The starting design was a 63-residue minibinder set against a jacalin-type lectin domain-containing protein from Oryzinae. The target sequence may represent a single domain of that protein.

Target: MSVVKIGPFGGTGGRMMDINPNHVPAQLNSIMIWHNEPSGIITAISFRYTTDQGNTFTVPDKPPNVWGDQRSSQPHTIEIDNDEDEYVTKIEGSHNGTHLSSLRITTNKKTSRWFGNQSKGHQHQFSVPLHTGGILGFFVRASTWINAIGVYVGPIDQ

Starting design: MTESERRVQEAVAALERGEIVPVGDFSDEEMAELARLALALPPREEWRGRSPPEPGTVYNANA

The predicted pose of the binder on its target:
């Protein structure tokens, strides 16, 4: 089995932000999400992942350690307890053709709250529900917000 | 075969040919099945680390 990219879902503005192509994701350890809930905007994301060689990286690795803009809110952290065989099985959300408006993360153990909201303007829904494998990392288009989000999907080592 | 099954099979065939597949309107079941089949494909080095050109595009990235 290999690692695949799915997405991104969202608008075409901003710049593409991605992980080092030589670092193959094998395990997603945590996700941090910033949002402006009243405006329905996902404003920043960060995550930590472990490669198939056992190395752990925070993405992005340069201060302020976010894709997007972290200045207007506090992060929400989703810890994924890999030692208890927790892994991400689904990402779902919406966008308005310009930016990511809402996002929800599901693991085999829990479902997060909804981040953002989708009550503003016309919304396009997306979902990546996995029956096999897991979400191991992300790539985005970002500016002062998250324009689009995509996922790395790969095998879950049992 | 249903229309959904055909869309997924065509998407897998396109991935096997090294083509980018637009998936922005796939249903949950279509997306789940595509992901399952895409994970079974051999890696395509030309896609590793590259940004997809269109939103909702699936491609195989592998080390």
């Amino acid at each position: 089995m290999s690692v695949v990219k799915i997405g991104p879902f969202g608008g075409t503005g901003g710049r593409m932000m991605d992980i080092n192509p030589n670092h193959v994701p094998a395990q997603l350890n945590s996700i941090m999400i910033w949002h402006n809930e009243p405006s329905g905007i996902i404003t920043a994301i960060s995550f930590r992942y472990t490669t198939d060689q056992g190395n752990t990286f925070t993405v992005p690795d340069k201060p302020p350690n976010v894709w997007g803009d972290q200045r207007s809110s506090q992060p929400h952290t989703i810890e994924i307890d890999n030692d208890e065989d927790e892994y991400v099985t689904k990402i779902e959300g919406s966008h308005n053709g310009t930016h990511l408006s809402s996002l929800r993360i599901t693991t085999n153990k829990k479902t997060s709250r909804w981040f953002g909201n989708q009550s503003k303007g016309h919304q396009h829904q997306f979902s990546v529900p996995l029956h096999t494998g897991g979400i191991l990392g992300f790539f985005v288009r970002a500016s002062t917000w998250i324009n689009a989000i995509g996922v790395y999907v790969g095998p879950i080592d049992q | 075969m249903t229309e959904s099954e055909r869309r997924v099979q065509e998407a897998v065939a396109a991935l096997e040919r090294g083509e980018i597949v637009p998936v922005g309107d796939f249903s949950d079941e279509e997306m789940a099945e595509l992901a399952r089949l895409a994970l079974a494909l051999p890696p395509r080095e030309e896609w590793r680390g590259r940004s997809p050109p269109e939103p909702g595009t699936v491609y195989n990235a592998n080390a």

Nothing was tested at the bench: the structures and all effects on binding are computed predictions.

The binder met the target with two main segments. Along its second helix, D28, M31 and A32 gathered around the target's P129, with M31 also reaching I6, F9 and V128, while binder L39 lay against the target's V153 and G154. Near the binder's C terminus, G56, T57, Y59 and A61 made backbone hydrogen bonds with the target's P8, G7, K5 and V3, respectively. Each trial altered the best design so far, called the parent.

Trial 1 made the substitution R36E in the second helix, where the arginine rested against the target's T132. The variant was a better predicted binder and became the parent. Glutamate kept the T132 contact, binder A38 gained one with the target's V4, and binder L39 lost its backbone pairing with the target's S2. No charged partner appeared for E36, so the benefit may have come from a small adjustment of the helix.

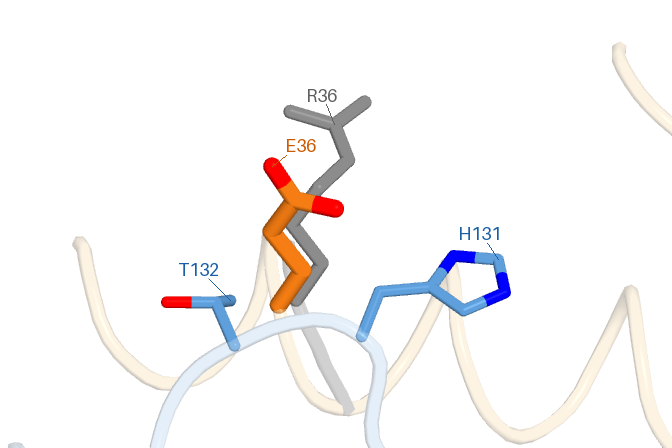
R36E beside the target's H131 and T132, with the old side chain in gray, the new one in orange and target residues in blue. Here and below, any dashes link polar atoms that lie close in one sampled model; the text follows the consensus of the predictions, so the two can differ.

Trial 2, D28F, replaced a helix aspartate that hydrogen-bonded to the target's S127 and touched P129. Predicted affinity was far lower. The binder could no longer be placed reliably, leaving no contacts to interpret. Exchanging a hydrogen-bonding group for a bulky nonpolar ring may have been costly in this parent.

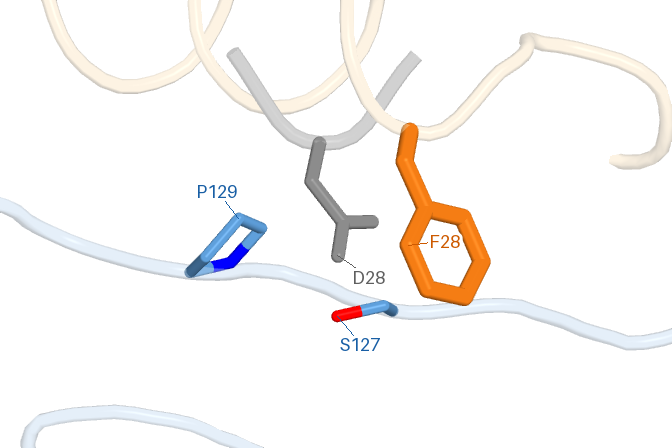
D28F with the target's S127 and P129.

In trial 3, A61E changed a strand residue that paired with the backbone of the target's V3 and lay against K5. The substitution was predicted to destabilize the complex greatly. Glutamate retained both contacts, but binder T57 lost a hydrogen bond to the backbone of the target's G7. The nearby lysine yielded no salt bridge, and the longer side chain may have strained the neighboring segment.

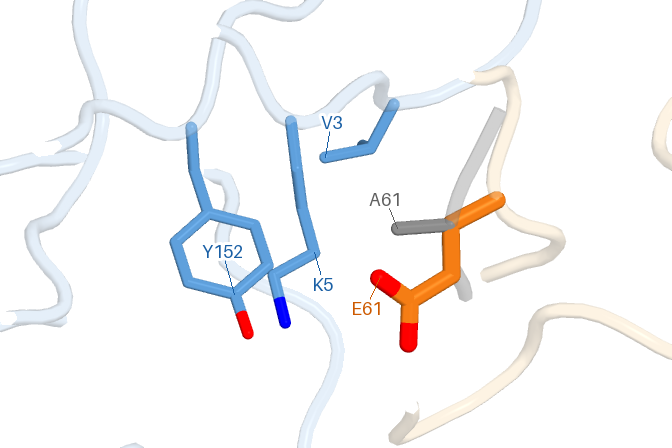
A61E with the target's V3, K5 and Y152.

Trial 4 introduced P52A in the binder's long loop, where proline touched the target's P8 and F139. The result was a poorer predicted binder. Alanine made no lasting contact, binder S51 left the target's M16, and the bond from T57 to the target's G7 disappeared. Proline probably supplied both a packing surface and a restraint on the loop's shape.

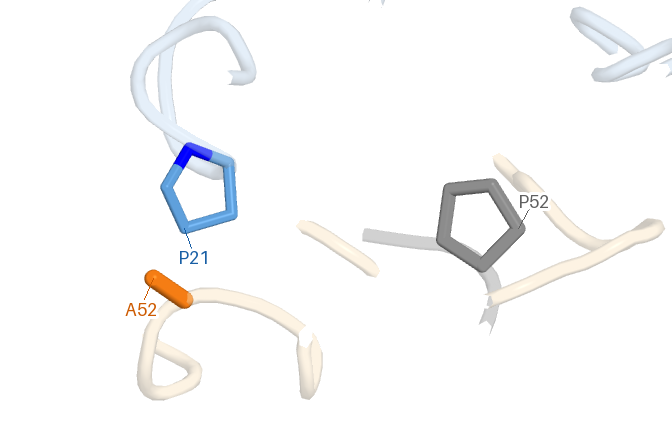
P52A with the target's P21, the old binder superimposed on the new pose.

Trial 5, L39K, altered a helix leucine that sat against the target's V4, V153 and G154 and hydrogen-bonded to S2 through its backbone. Predicted affinity fell sharply, and no dependable placement emerged. A likely reason is that this nonpolar patch offers nothing to compensate a charged amino group for leaving water.

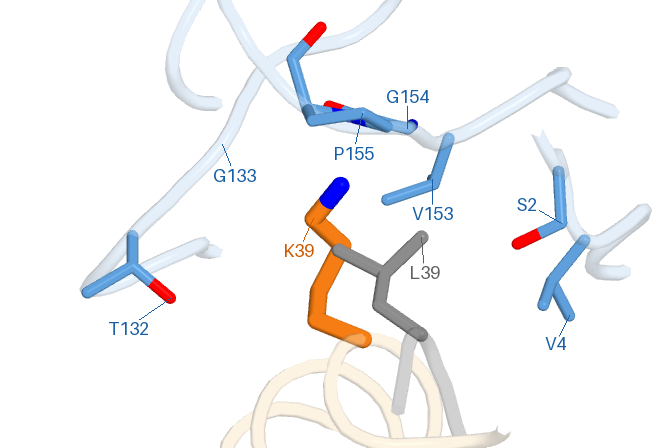
L39K with the target's S2, V4, T132, G133, V153, G154 and P155.

Trial 6 made N60A in the binder's strand, where asparagine only grazed the target's V3 and V4. This was a far better predicted binder, and R36E/N60A became the parent. Alanine itself just brushed the target's V4, K5 and I6, but the binder shifted. Its L39 and L41 gained backbone pairing with the target's S2, and its V58 met the target's G7. In exchange, binder L39, R50 and S51 lost contacts with the target's V4, K5 and M16, respectively.

Binder A61 now paired with the target's K5 instead of V3, a slide of two residues. The smaller side chain probably let the strand settle into a more favorable register, which illustrates how a residue with little contact of its own can influence a whole interface.

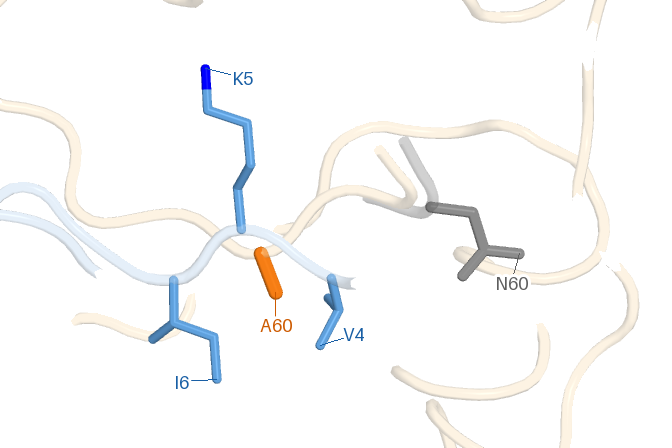
N60A with the target's V4, K5 and I6, the old binder superimposed on the new pose.

Trial 7 tested D28Y, the aspartate now touching only the target's P129. Predicted affinity was about the same, and the parent was kept. Tyrosine spread over the target's F126, S127 and P129, while binder M31 lost its P129 contact, so gain and loss may have cancelled. Position 28 could therefore accommodate an aromatic ring. The contrast with D28F might reflect either tyrosine's hydroxyl group or the different parent.

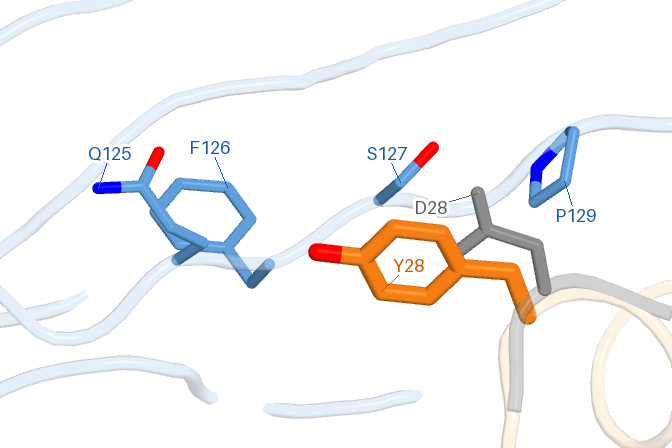
D28Y with the target's Q125, F126, S127 and P129.

In trial 8, A61S replaced the alanine paired with the backbone of the target's K5. The complex was predicted to be about as stable as before, and serine was not carried forward. The pairing persisted, as is reasonable for a bond between main-chain atoms. Together with A61E, this suggests a preference for small residues, although the two were tested in different strand registers.

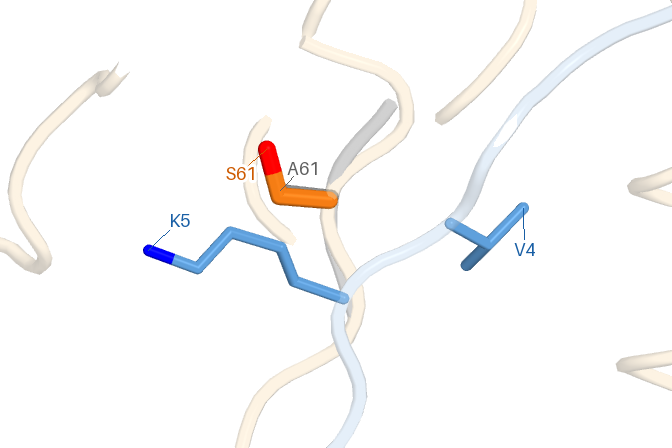
A61S with the target's V4 and K5.

Trial 9, A60D, changed the alanine lying lightly against the target's V4, K5 and I6. It gave a far poorer predicted binder. The pose moved, taking the aspartate to the target's D18, I19, N20, V59, P60 and D61, where it made hydrogen bonds but lay near the like charge of D61. Despite some new contacts elsewhere, binder L39 and L41 lost their backbone pairing with the target's S2, and P55 left the target's T12. Aspartate resembles asparagine in size and is also polar, so both may fit poorly in the arrangement that alanine allowed.

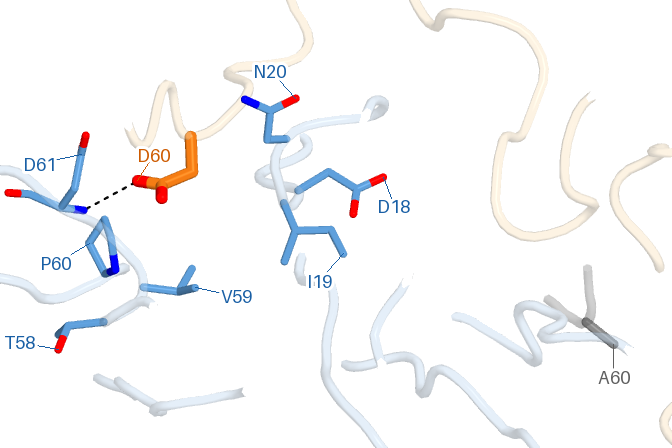
A60D with the target's D18, I19, N20 and T58 through D61, the old binder superimposed on the new pose.

Trial 10 placed R48N in the long loop, where arginine skimmed the target's P21 and N22. Predicted affinity was essentially unchanged, and arginine stayed. Asparagine found no consistent partner, suggesting that those glancing contacts contributed little in this parent.

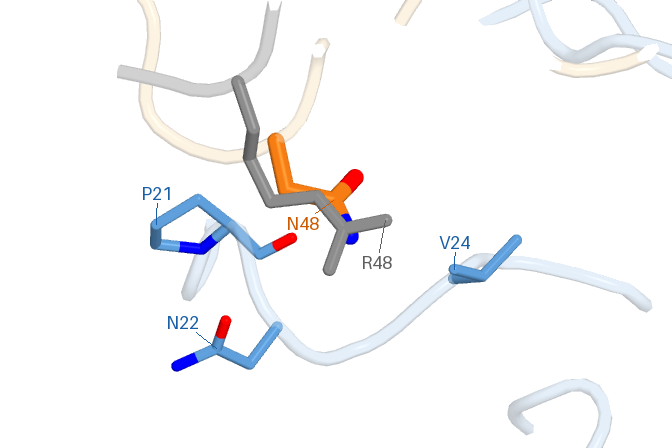
R48N with the target's P21, N22 and V24.

In trial 11, Y59R replaced a tyrosine that paired with the backbone of the target's G7 and covered G7 and P8. This was predicted to destabilize the complex severely. Arginine made only faint contact with G7, the binder shifted, and its L41, P55 and V58 lost interactions with the target's S2, T12 and G7, respectively. Glycine and proline present a surface well suited to a flat ring, which a flexible, charged side chain probably could not replace.

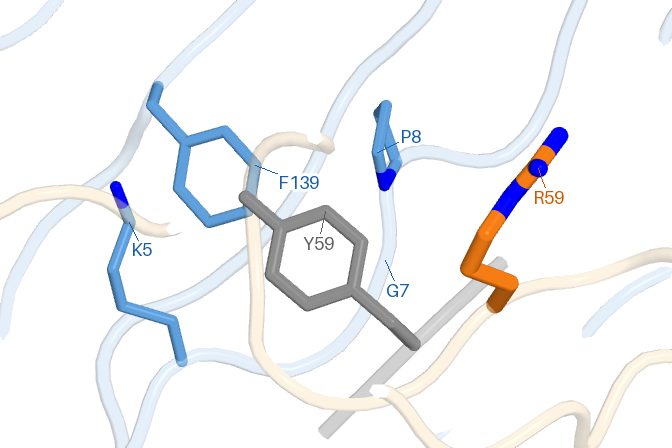
Y59R with the target's K5, G7, P8 and F139.

Trial 12, M31N, changed the helix methionine nestled among the target's I6, V128 and P129. Predicted affinity was much lower, and the binder's position became uncertain. Asparagine was probably too short and too polar for this hydrophobic site.

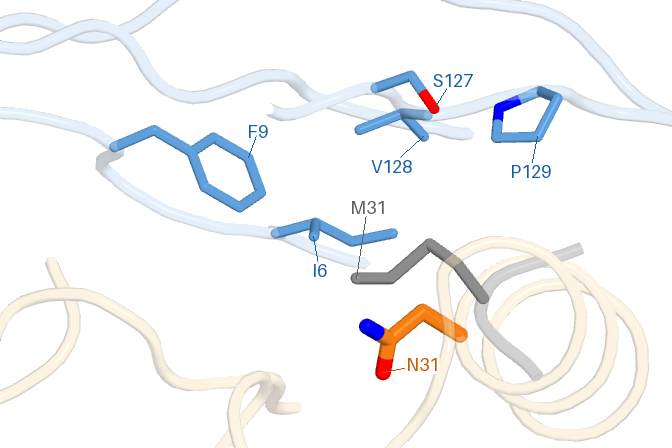
M31N with the target's I6, F9, S127, V128 and P129.

Trial 13 made M31W at the same methionine, in contact with the target's I6, V128 and P129. The variant was a far poorer predicted binder. Tryptophan touched the target's I6 and F9 but not V128 or P129. Hydrophobic character alone was apparently insufficient: methionine's slender, flexible chain may fit where a broad, rigid ring cannot.

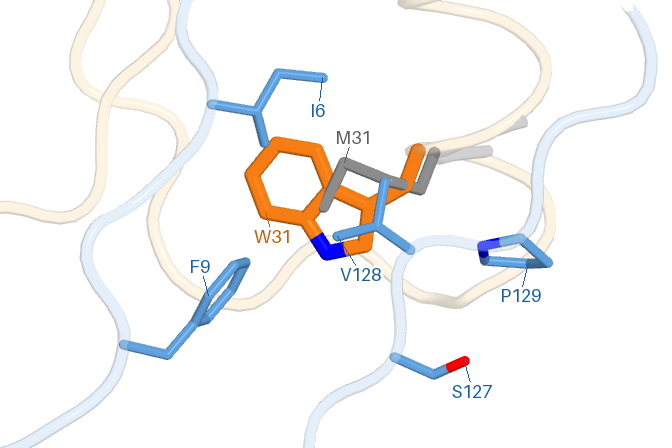
M31W with the target's I6, F9, S127, V128 and P129.

Trial 14 introduced L41T just beyond the second helix, where the leucine's backbone hydrogen-bonded to the target's S2. Predicted affinity was lower. Threonine held no stable contact, and binder L39 also lost its pairing with S2, although P43 and P52 gained contacts with the target's S2 and M16. Because threonine branches close to the main chain, it may have disfavored the conformation those hydrogen bonds required.

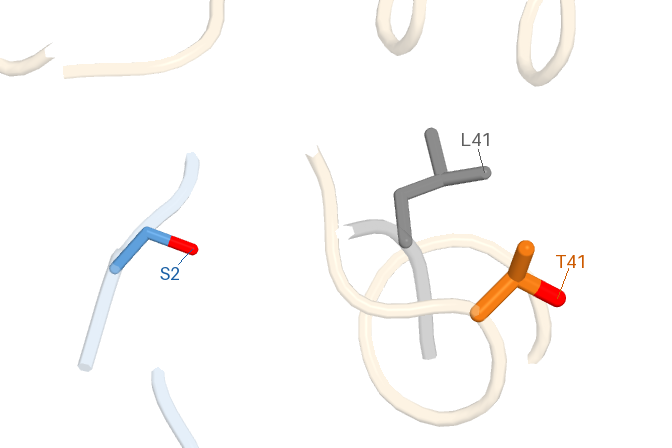
L41T with the target's S2.

In trial 15, A40R replaced a helix alanine in marginal contact with the target's M1. The substitution was predicted to stabilize the complex and joined the parent. Arginine had no regular partner on the target, but the long loop engaged more closely. The backbones of binder W47 and G49 hydrogen-bonded to the target's K5 and Y152, and binder R48 met the target's V24. The benefit was probably indirect, arising from the position of the loop.

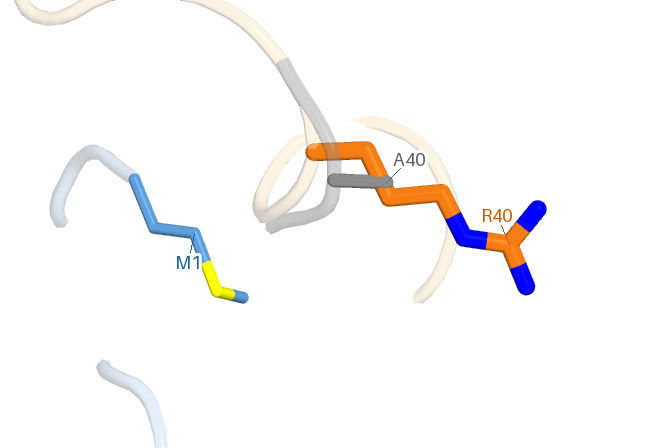
A40R with the target's M1.

Trial 16, T57V, exchanged a hydroxyl for a methyl group on a loop residue that lightly touched the target's G7 and P8. A poorer predicted binder resulted, and threonine was retained. Valine made the same slight contacts, but binder A38, W47 and R48 lost theirs with the target's V4, K5 and V24. The local contacts do not explain this, though the hydroxyl may have helped shape the loop.

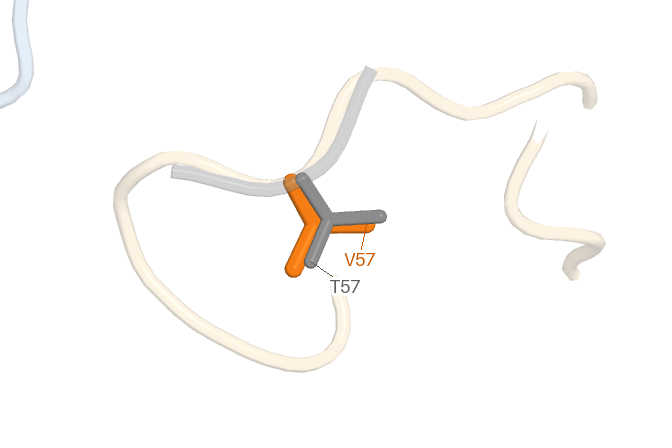
T57V, with no target residue near enough to be drawn.

The best design overall was R36E/A40R/N60A, a far better predicted binder than the starting design, with a confidently modelled interface.

Final design: MTESERRVQEAVAALERGEIVPVGDFSDEEMAELAELALRLPPREEWRGRSPPEPGTVYAANA

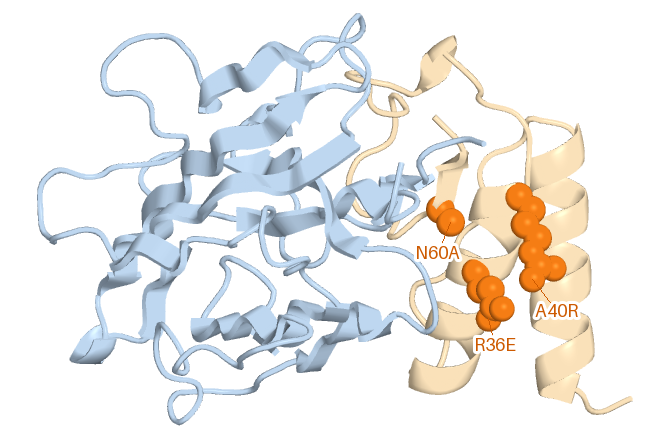
The final complex, with the target in pale blue, the binder in pale orange and the side chains of R36E/A40R/N60A as orange spheres.

For this target, the predictions favor a helix carrying two well-fitted hydrophobic side chains: methionine at binder position 31 against the target's I6, V128 and P129, and leucine at 39 against the target's V153, G154 and P155. They also favor backbone pairing along the target's N-terminal segment, with binder L41, Y59, A61 and A63 meeting S2, G7, K5 and V3. That arrangement did best with tyrosine at binder position 59 covering the target's G7, P8 and F139, alanine at 60, and a small residue at 61. In the binder's supporting positions, E36 and R40 were favored, probably for indirect reasons, as was keeping L41, P52 and T57.

The changes predicted to be most harmful were a short polar or very bulky residue at 31, lysine at 39, arginine at 59, and acidic residues at 60 or 61. Position 48 tolerated asparagine when tested, and position 28 tolerated tyrosine, but the large predicted loss with phenylalanine in an earlier parent argues for caution at 28.